# Designing a nanobody against a DUF7344 domain-containing protein

The target, a DUF7344 domain-containing protein from Haloarculaceae: MSPASDGGSDTSLSREEMYSLLASRWRRYTLYCLFVYTTPVSLATVADTVAEFEHGVPAETIPDERLTVYMRLYHTHVPKLASAGVVDYDQSEDTLSPDTGLAQLEPYLRADALDDLDDHGSWPIER

The starting nanobody, numbered sequentially along its chain: QVQLQESGGGLVQPGGSLRLSCAASGRTISDYLASWFRQAPGKEREFVAVAGSNGGIAFYADSVQGRFTVSRDDAKNTVYLQMNSLKPEDTAVYYCAIHDAYPDRPSASYWGQGTQVTVSA

All structures and binding effects here are computed; none are measured.

## Leu33Phe

What does Leu33Phe do in the binder's CDR1? Predicted affinity falls sharply. Leu33 rests against target Val36 and Tyr37, whereas the mutant cannot be placed reliably on the target. Both side chains are hydrophobic, so the rigid, larger ring probably fits this patch poorly.

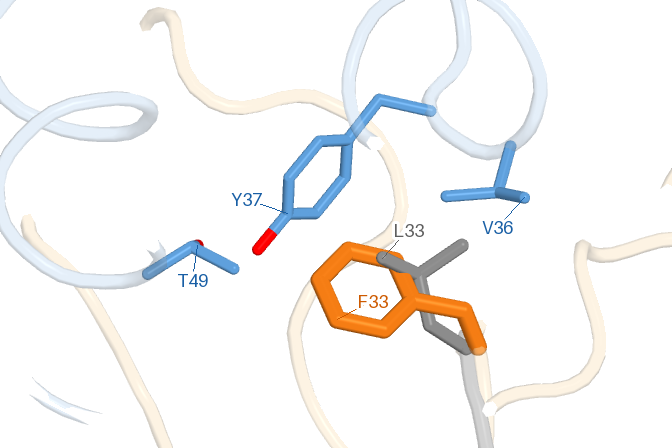
Leu33Phe laid onto the earlier pose near target Val36, Tyr37 and Thr49, with the old side chain gray, the new one orange and target residues blue. Throughout, dashed lines are the polar contacts of just the one model drawn; the text counts only contacts that most of the models share.

## Tyr102Lys

How does Tyr102Lys, in CDR3, compare with the start? Predicted binding is improved, and this mutant becomes the current lead. Neither tyrosine nor lysine keeps a lasting contact with the target, so contacts do not explain the gain. A positive charge might suit this acidic target, but that is conjecture.

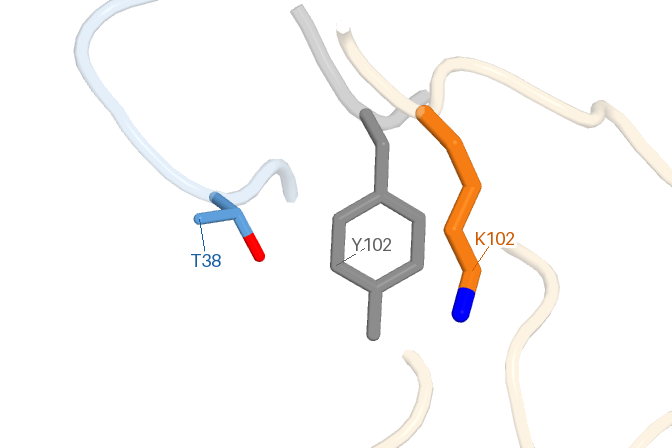
Tyr102Lys, with target Thr38.

## Gly52Tyr

What follows from Gly52Tyr in the binder's CDR2? The edit is predicted to be very harmful. Gly52 only grazes target Val36, and with tyrosine no dependable binding mode emerges. Glycine may be needed because space is tight, or because the loop relies on its backbone freedom.

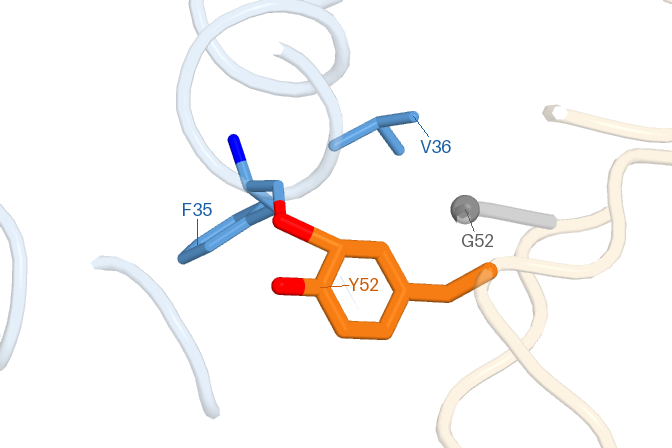
Gly52Tyr, with target Phe35 and Val36.

## Ile57Phe + Ala101Leu

How does the binder fare with Ile57Phe + Ala101Leu, in CDR2 and CDR3? Predicted binding is greatly reduced. In the current lead, Ile57 leans on target Phe35 and Ala101 on target Tyr37; the mutant's placement is uncertain. Both edits add bulk where the surfaces already meet, and either could cause crowding.

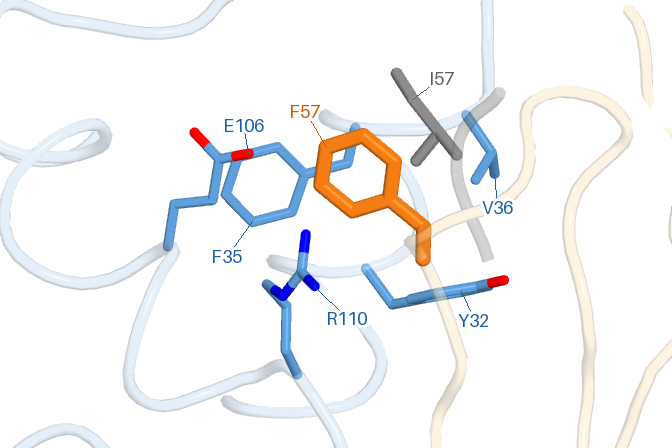
Ile57Phe, with target Tyr32, Phe35, Val36, Glu106 and Arg110.

## Ser107Pro + Ser109Ala

What about Ser107Pro + Ser109Ala, both in CDR3? The pair is predicted to be strongly deleterious. Binder Ser107 hydrogen-bonds to target Asp48 and Ser109 to target Glu52, and the mutant yields no trustworthy complex. Removing the hydroxyls plausibly deprives those carboxylates of partners, though proline could also distort the loop.

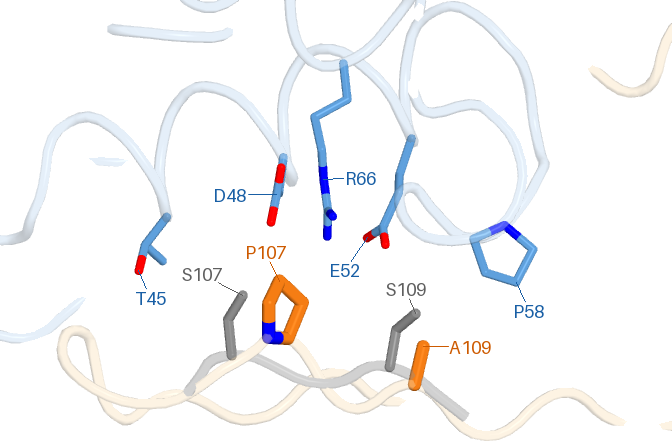
Ser107Pro + Ser109Ala, with target Thr45, Asp48 and Glu52.

## Phe59Ser

What is the effect of Phe59Ser in CDR2? Predicted affinity drops steeply. The binder's ring nestles among target Tyr32, Phe35, Val36, Leu109 and Arg110, and with serine the model finds no convincing fit. A small polar side chain would leave this largely hydrophobic patch uncovered, which suggests that Phe59 is an anchor.

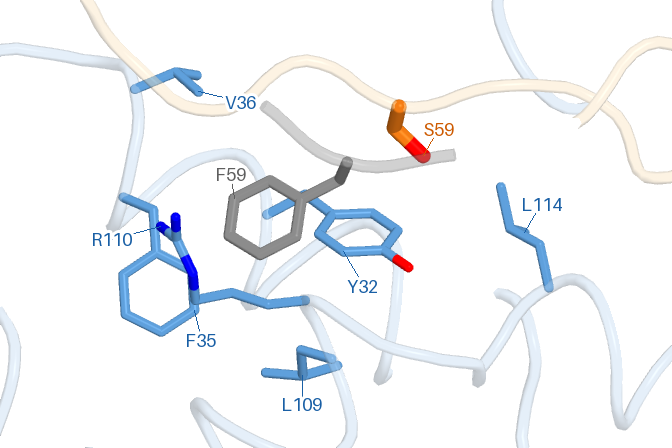
Phe59Ser, with target Tyr32, Phe35, Val36, Leu109 and Arg110.

## Ser35Gln + Phe59Tyr

How do Ser35Gln + Phe59Tyr, in CDR1 and CDR2, act together? Predicted binding is much reduced. Binder Ser35 just brushes target Phe53 while Phe59 covers its hydrophobic patch, and the mutant has no reliable position. Tyrosine keeps the ring but may bury an unpaired hydroxyl, and glutamine may be too long. Either edit could be responsible.

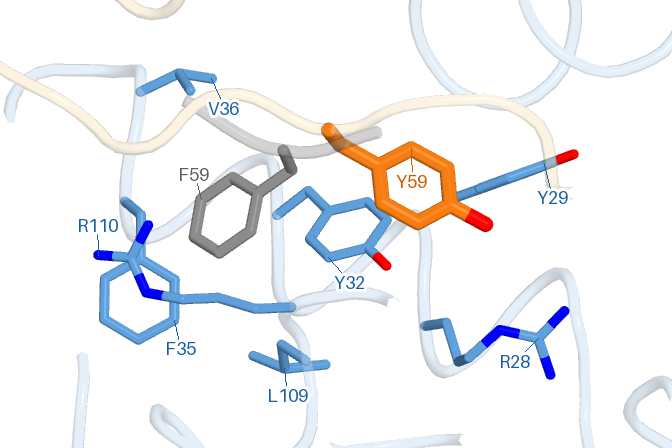
Phe59Tyr, with target Tyr32, Phe35, Val36, Leu109 and Arg110.

## Ala58Val + Arg105Tyr

What comes of Ala58Val + Arg105Tyr, in CDR2 and CDR3? Predicted affinity rises sharply, and both edits join Lys102 in the current lead. Binder position 58 only skims target Arg110, whether alanine or valine. Arg105 has no persistent partner, but Tyr105 lies against target Ala44 and Thr45, small helical residues that a flat ring can cover.

Contacts shift elsewhere too. Binder Val50 gains contact with target Val36, and Ala101 trades its contact with target Tyr37 for a backbone-to-backbone hydrogen bond with target Thr38. Binder Ser107 loses its bond to target Asp48, so that bond appears dispensable. Tyrosine offers the more visible explanation for the gain, but neither edit is tested alone.

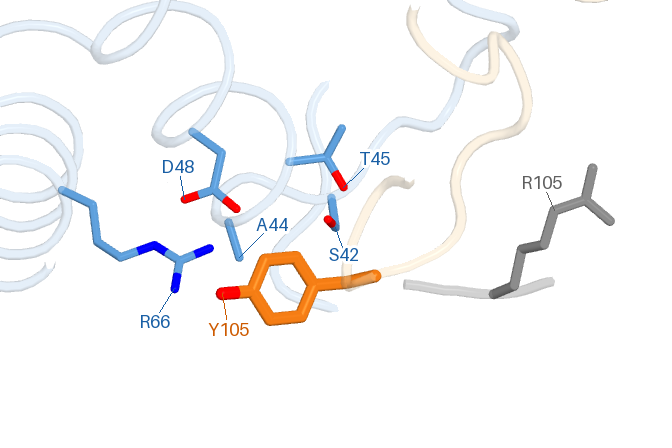
Arg105Tyr, with the old binder laid onto the new pose near target Ser42, Ala44, Thr45, Asp48 and Arg66.

## Gly52Val + Ala101Thr

Where does Gly52Val + Ala101Thr, in CDR2 and CDR3, leave the design? It is predicted to be very harmful. Binder Gly52 sits at the edge of target Val36 and Ala101 bonds to the backbone of target Thr38, but the mutant cannot be positioned with confidence. Both new side chains branch close to the backbone and might obstruct a close approach.

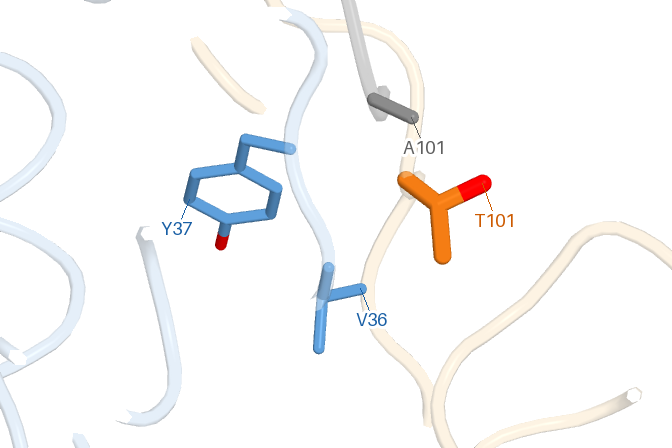
Ala101Thr, with target Val36 and Tyr37.

## Ile57Ser + Tyr105Arg

What happens with Ile57Ser + Tyr105Arg, in CDR2 and CDR3? Predicted affinity falls a long way. Binder Ile57 presses against target Phe35 and Arg110, whereas serine only grazes target Phe35, Val36 and Glu106. The restored Arg105 gives up tyrosine's contacts with target Ala44 and Thr45. Binder Ala101 regains target Tyr37, while Val50 loses target Tyr32. Reduced hydrophobic burial at the two edited sites is a likely cause, though their shares cannot be separated.

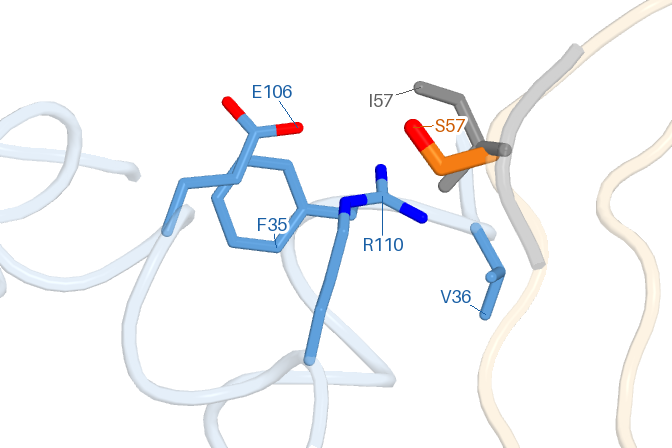
Ile57Ser, with target Phe35, Val36, Glu106 and Arg110.

## Ala101Asp + Tyr105Phe

How does CDR3 respond to Ala101Asp + Tyr105Phe? The combination is predicted to be strongly deleterious. Alanine's backbone bond to target Thr38 gives way to aspartate's faint contacts with target Val36, Tyr37 and Thr38. Phe105 still meets target Ala44, now with Asp48 and Arg66 in place of Thr45. Binder Val50 also loses target Val36, and Phe59 loses target Arg110.

A carboxylate may be ill suited to the largely nonpolar surface beside binder position 101. Since the edits come together, this does not show that Tyr105 needs its hydroxyl.

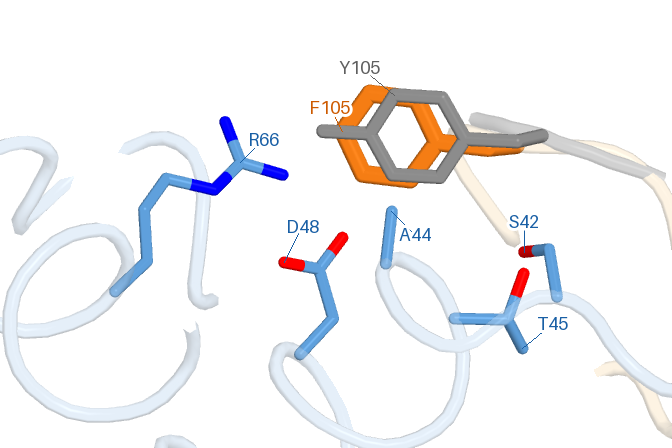
Tyr105Phe, with target Ala44, Thr45, Asp48 and Arg66.

## Ser35Asp + Gly52Asn

What do Ser35Asp + Gly52Asn do in CDR1 and CDR2? Predicted binding is severely reduced. The binder's original residues make only glancing contact, Ser35 with target Phe53 and Gly52 with target Val36, yet the mutant has no credible binding mode. Larger polar groups beside hydrophobic residues may pay for shedding water without finding partners. Every replacement tried for Gly52 is also bulkier, consistent with a shortage of room.

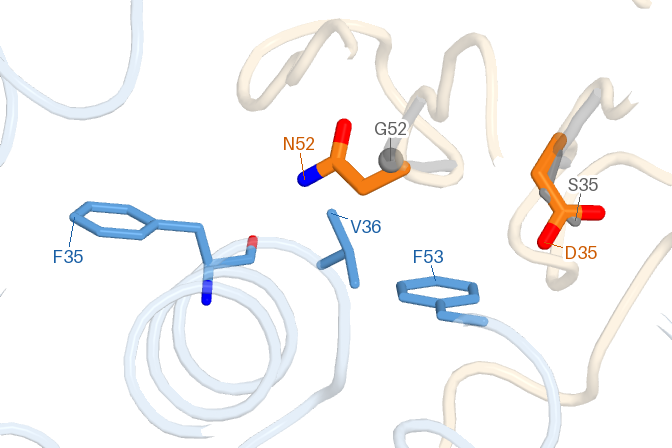
Ser35Asp + Gly52Asn laid onto the earlier pose, with target Phe35, Val36 and Phe53.

## Ala101Phe + Tyr105Gly

How does Ala101Phe + Tyr105Gly, within CDR3, turn out? Predicted affinity plunges. The current lead holds target Thr38 through Ala101 and target Ala44 and Thr45 through Tyr105, while the mutant's arrangement is unresolved. A ring at 101 could crowd the backbone bond, and glycine at 105 both removes an aromatic surface and may loosen the loop.

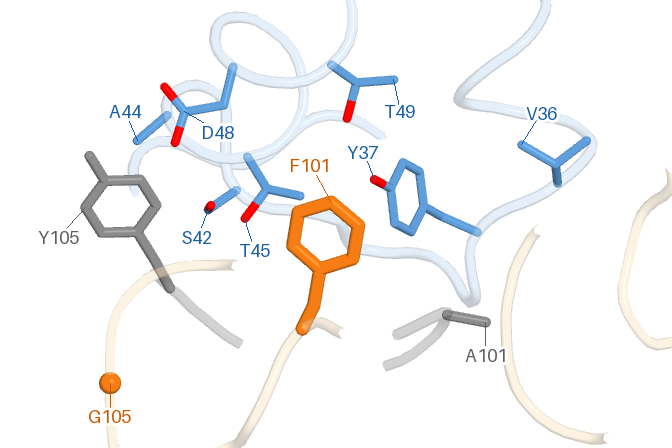
Ala101Phe + Tyr105Gly laid onto the earlier pose, with target Val36, Tyr37, Ala44 and Thr45.

## Asp100Pro

What does Asp100Pro mean for CDR3? This edit is predicted to be highly harmful. Binder Asp100 has only a marginal contact with target Tyr37, too little to explain why the mutant cannot be placed reliably. Proline restricts the backbone and removes its amide hydrogen, so it may reshape the loop between binder His99 and Ala101, which both hydrogen-bond to the target.

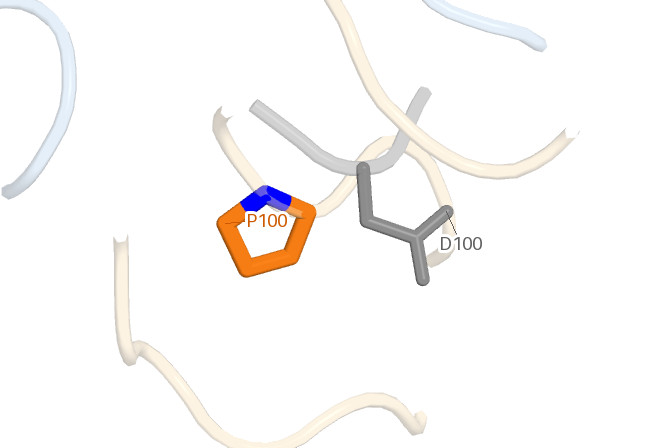
Asp100Pro, with no target residue close enough to be drawn.

## Ala101Gly

What is the result of Ala101Gly alone, in CDR3? Predicted binding is greatly reduced. Alanine bonds to target Thr38 through its backbone, which glycine could do in principle, yet no dependable complex emerges. The methyl group may steady the loop or fill a small space. Mutants with leucine, threonine, aspartate or phenylalanine here also fare poorly, suggesting a narrow size preference, although each carries a second edit.

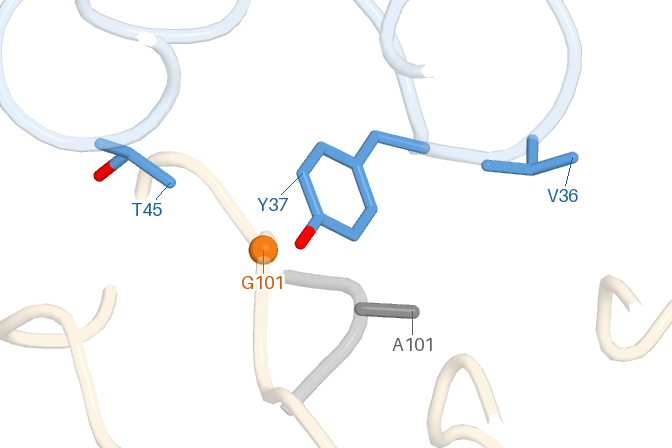
Ala101Gly, with target Val36, Tyr37 and Thr45.

## Ser35Asn + Ile57Gln

What do Ser35Asn + Ile57Gln bring to CDR1 and CDR2? Predicted affinity falls steeply. Binder Asn35 brushes target Phe53 just as serine does. Gln57 keeps isoleucine's contact with target Phe35 and adds a hydrogen bond to target Glu106, but no longer rests on target Arg110. Binder Ser109 also loses its bond to target Glu52. The new hydrogen bond apparently cannot offset the other changes, though neither edit can be singled out.

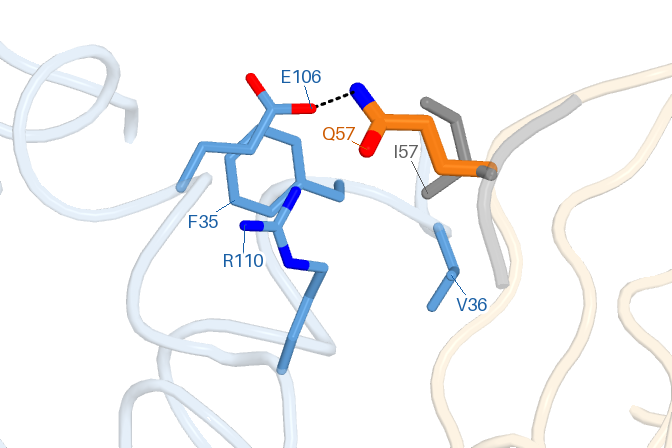
Ile57Gln, with target Phe35, Val36, Glu106 and Arg110.

## What the target wants from a binder

The best design overall carries Ala58Val + Tyr102Lys + Arg105Tyr. Its predicted affinity is far above that of the start, and its interface is modelled with confidence.

Its sequence is: QVQLQESGGGLVQPGGSLRLSCAASGRTISDYLASWFRQAPGKEREFVAVAGSNGGIVFYADSVQGRFTVSRDDAKNTVYLQMNSLKPEDTAVYYCAIHDAKPDYPSASYWGQGTQVTVSA

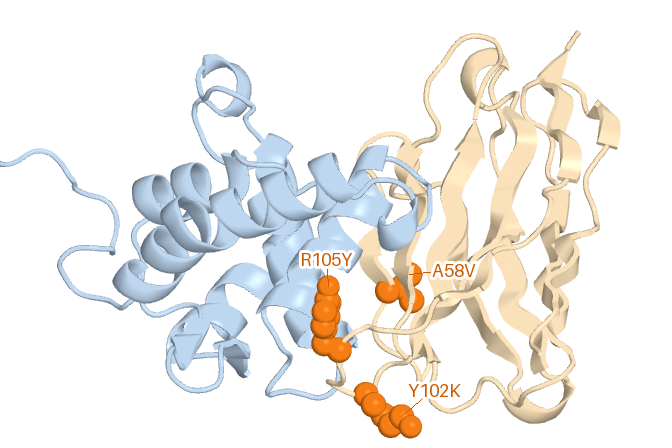
The whole final complex, with the target pale blue, the binder pale orange and side chains that differ from the start as orange spheres.

The predictions favor well-fitted hydrophobic side chains over target Tyr32, Phe35, Val36 and Tyr37. Binder Phe59, Ile57, Val50 and Leu33 supply these, with the clearest evidence for phenylalanine at 59 and leucine at 33. Framework aromatics extend the interface: binder Phe37 and Phe47 meet target Phe53, and Trp111 meets target Val57 and Pro58. These framework positions remain untested.

In CDR3, the predictions favor hydrogen-bonding side chains at binder His99 and Ser109 for target Glu52, alanine at 101 beside the backbone of target Thr38, and tyrosine at 105 over target Ala44 and Thr45. Val58 accompanies Tyr105 in the large predicted gain, and Lys102 is predicted to help without a lasting contact.

The predictions argue against enlarging binder Leu33 or Gly52, shrinking Phe59 or Ala101, and putting proline at 100. Evidence from paired edits also favors keeping binder Ser35 small and Ile57 aliphatic. Even a position that hardly meets the target can be predicted to matter greatly.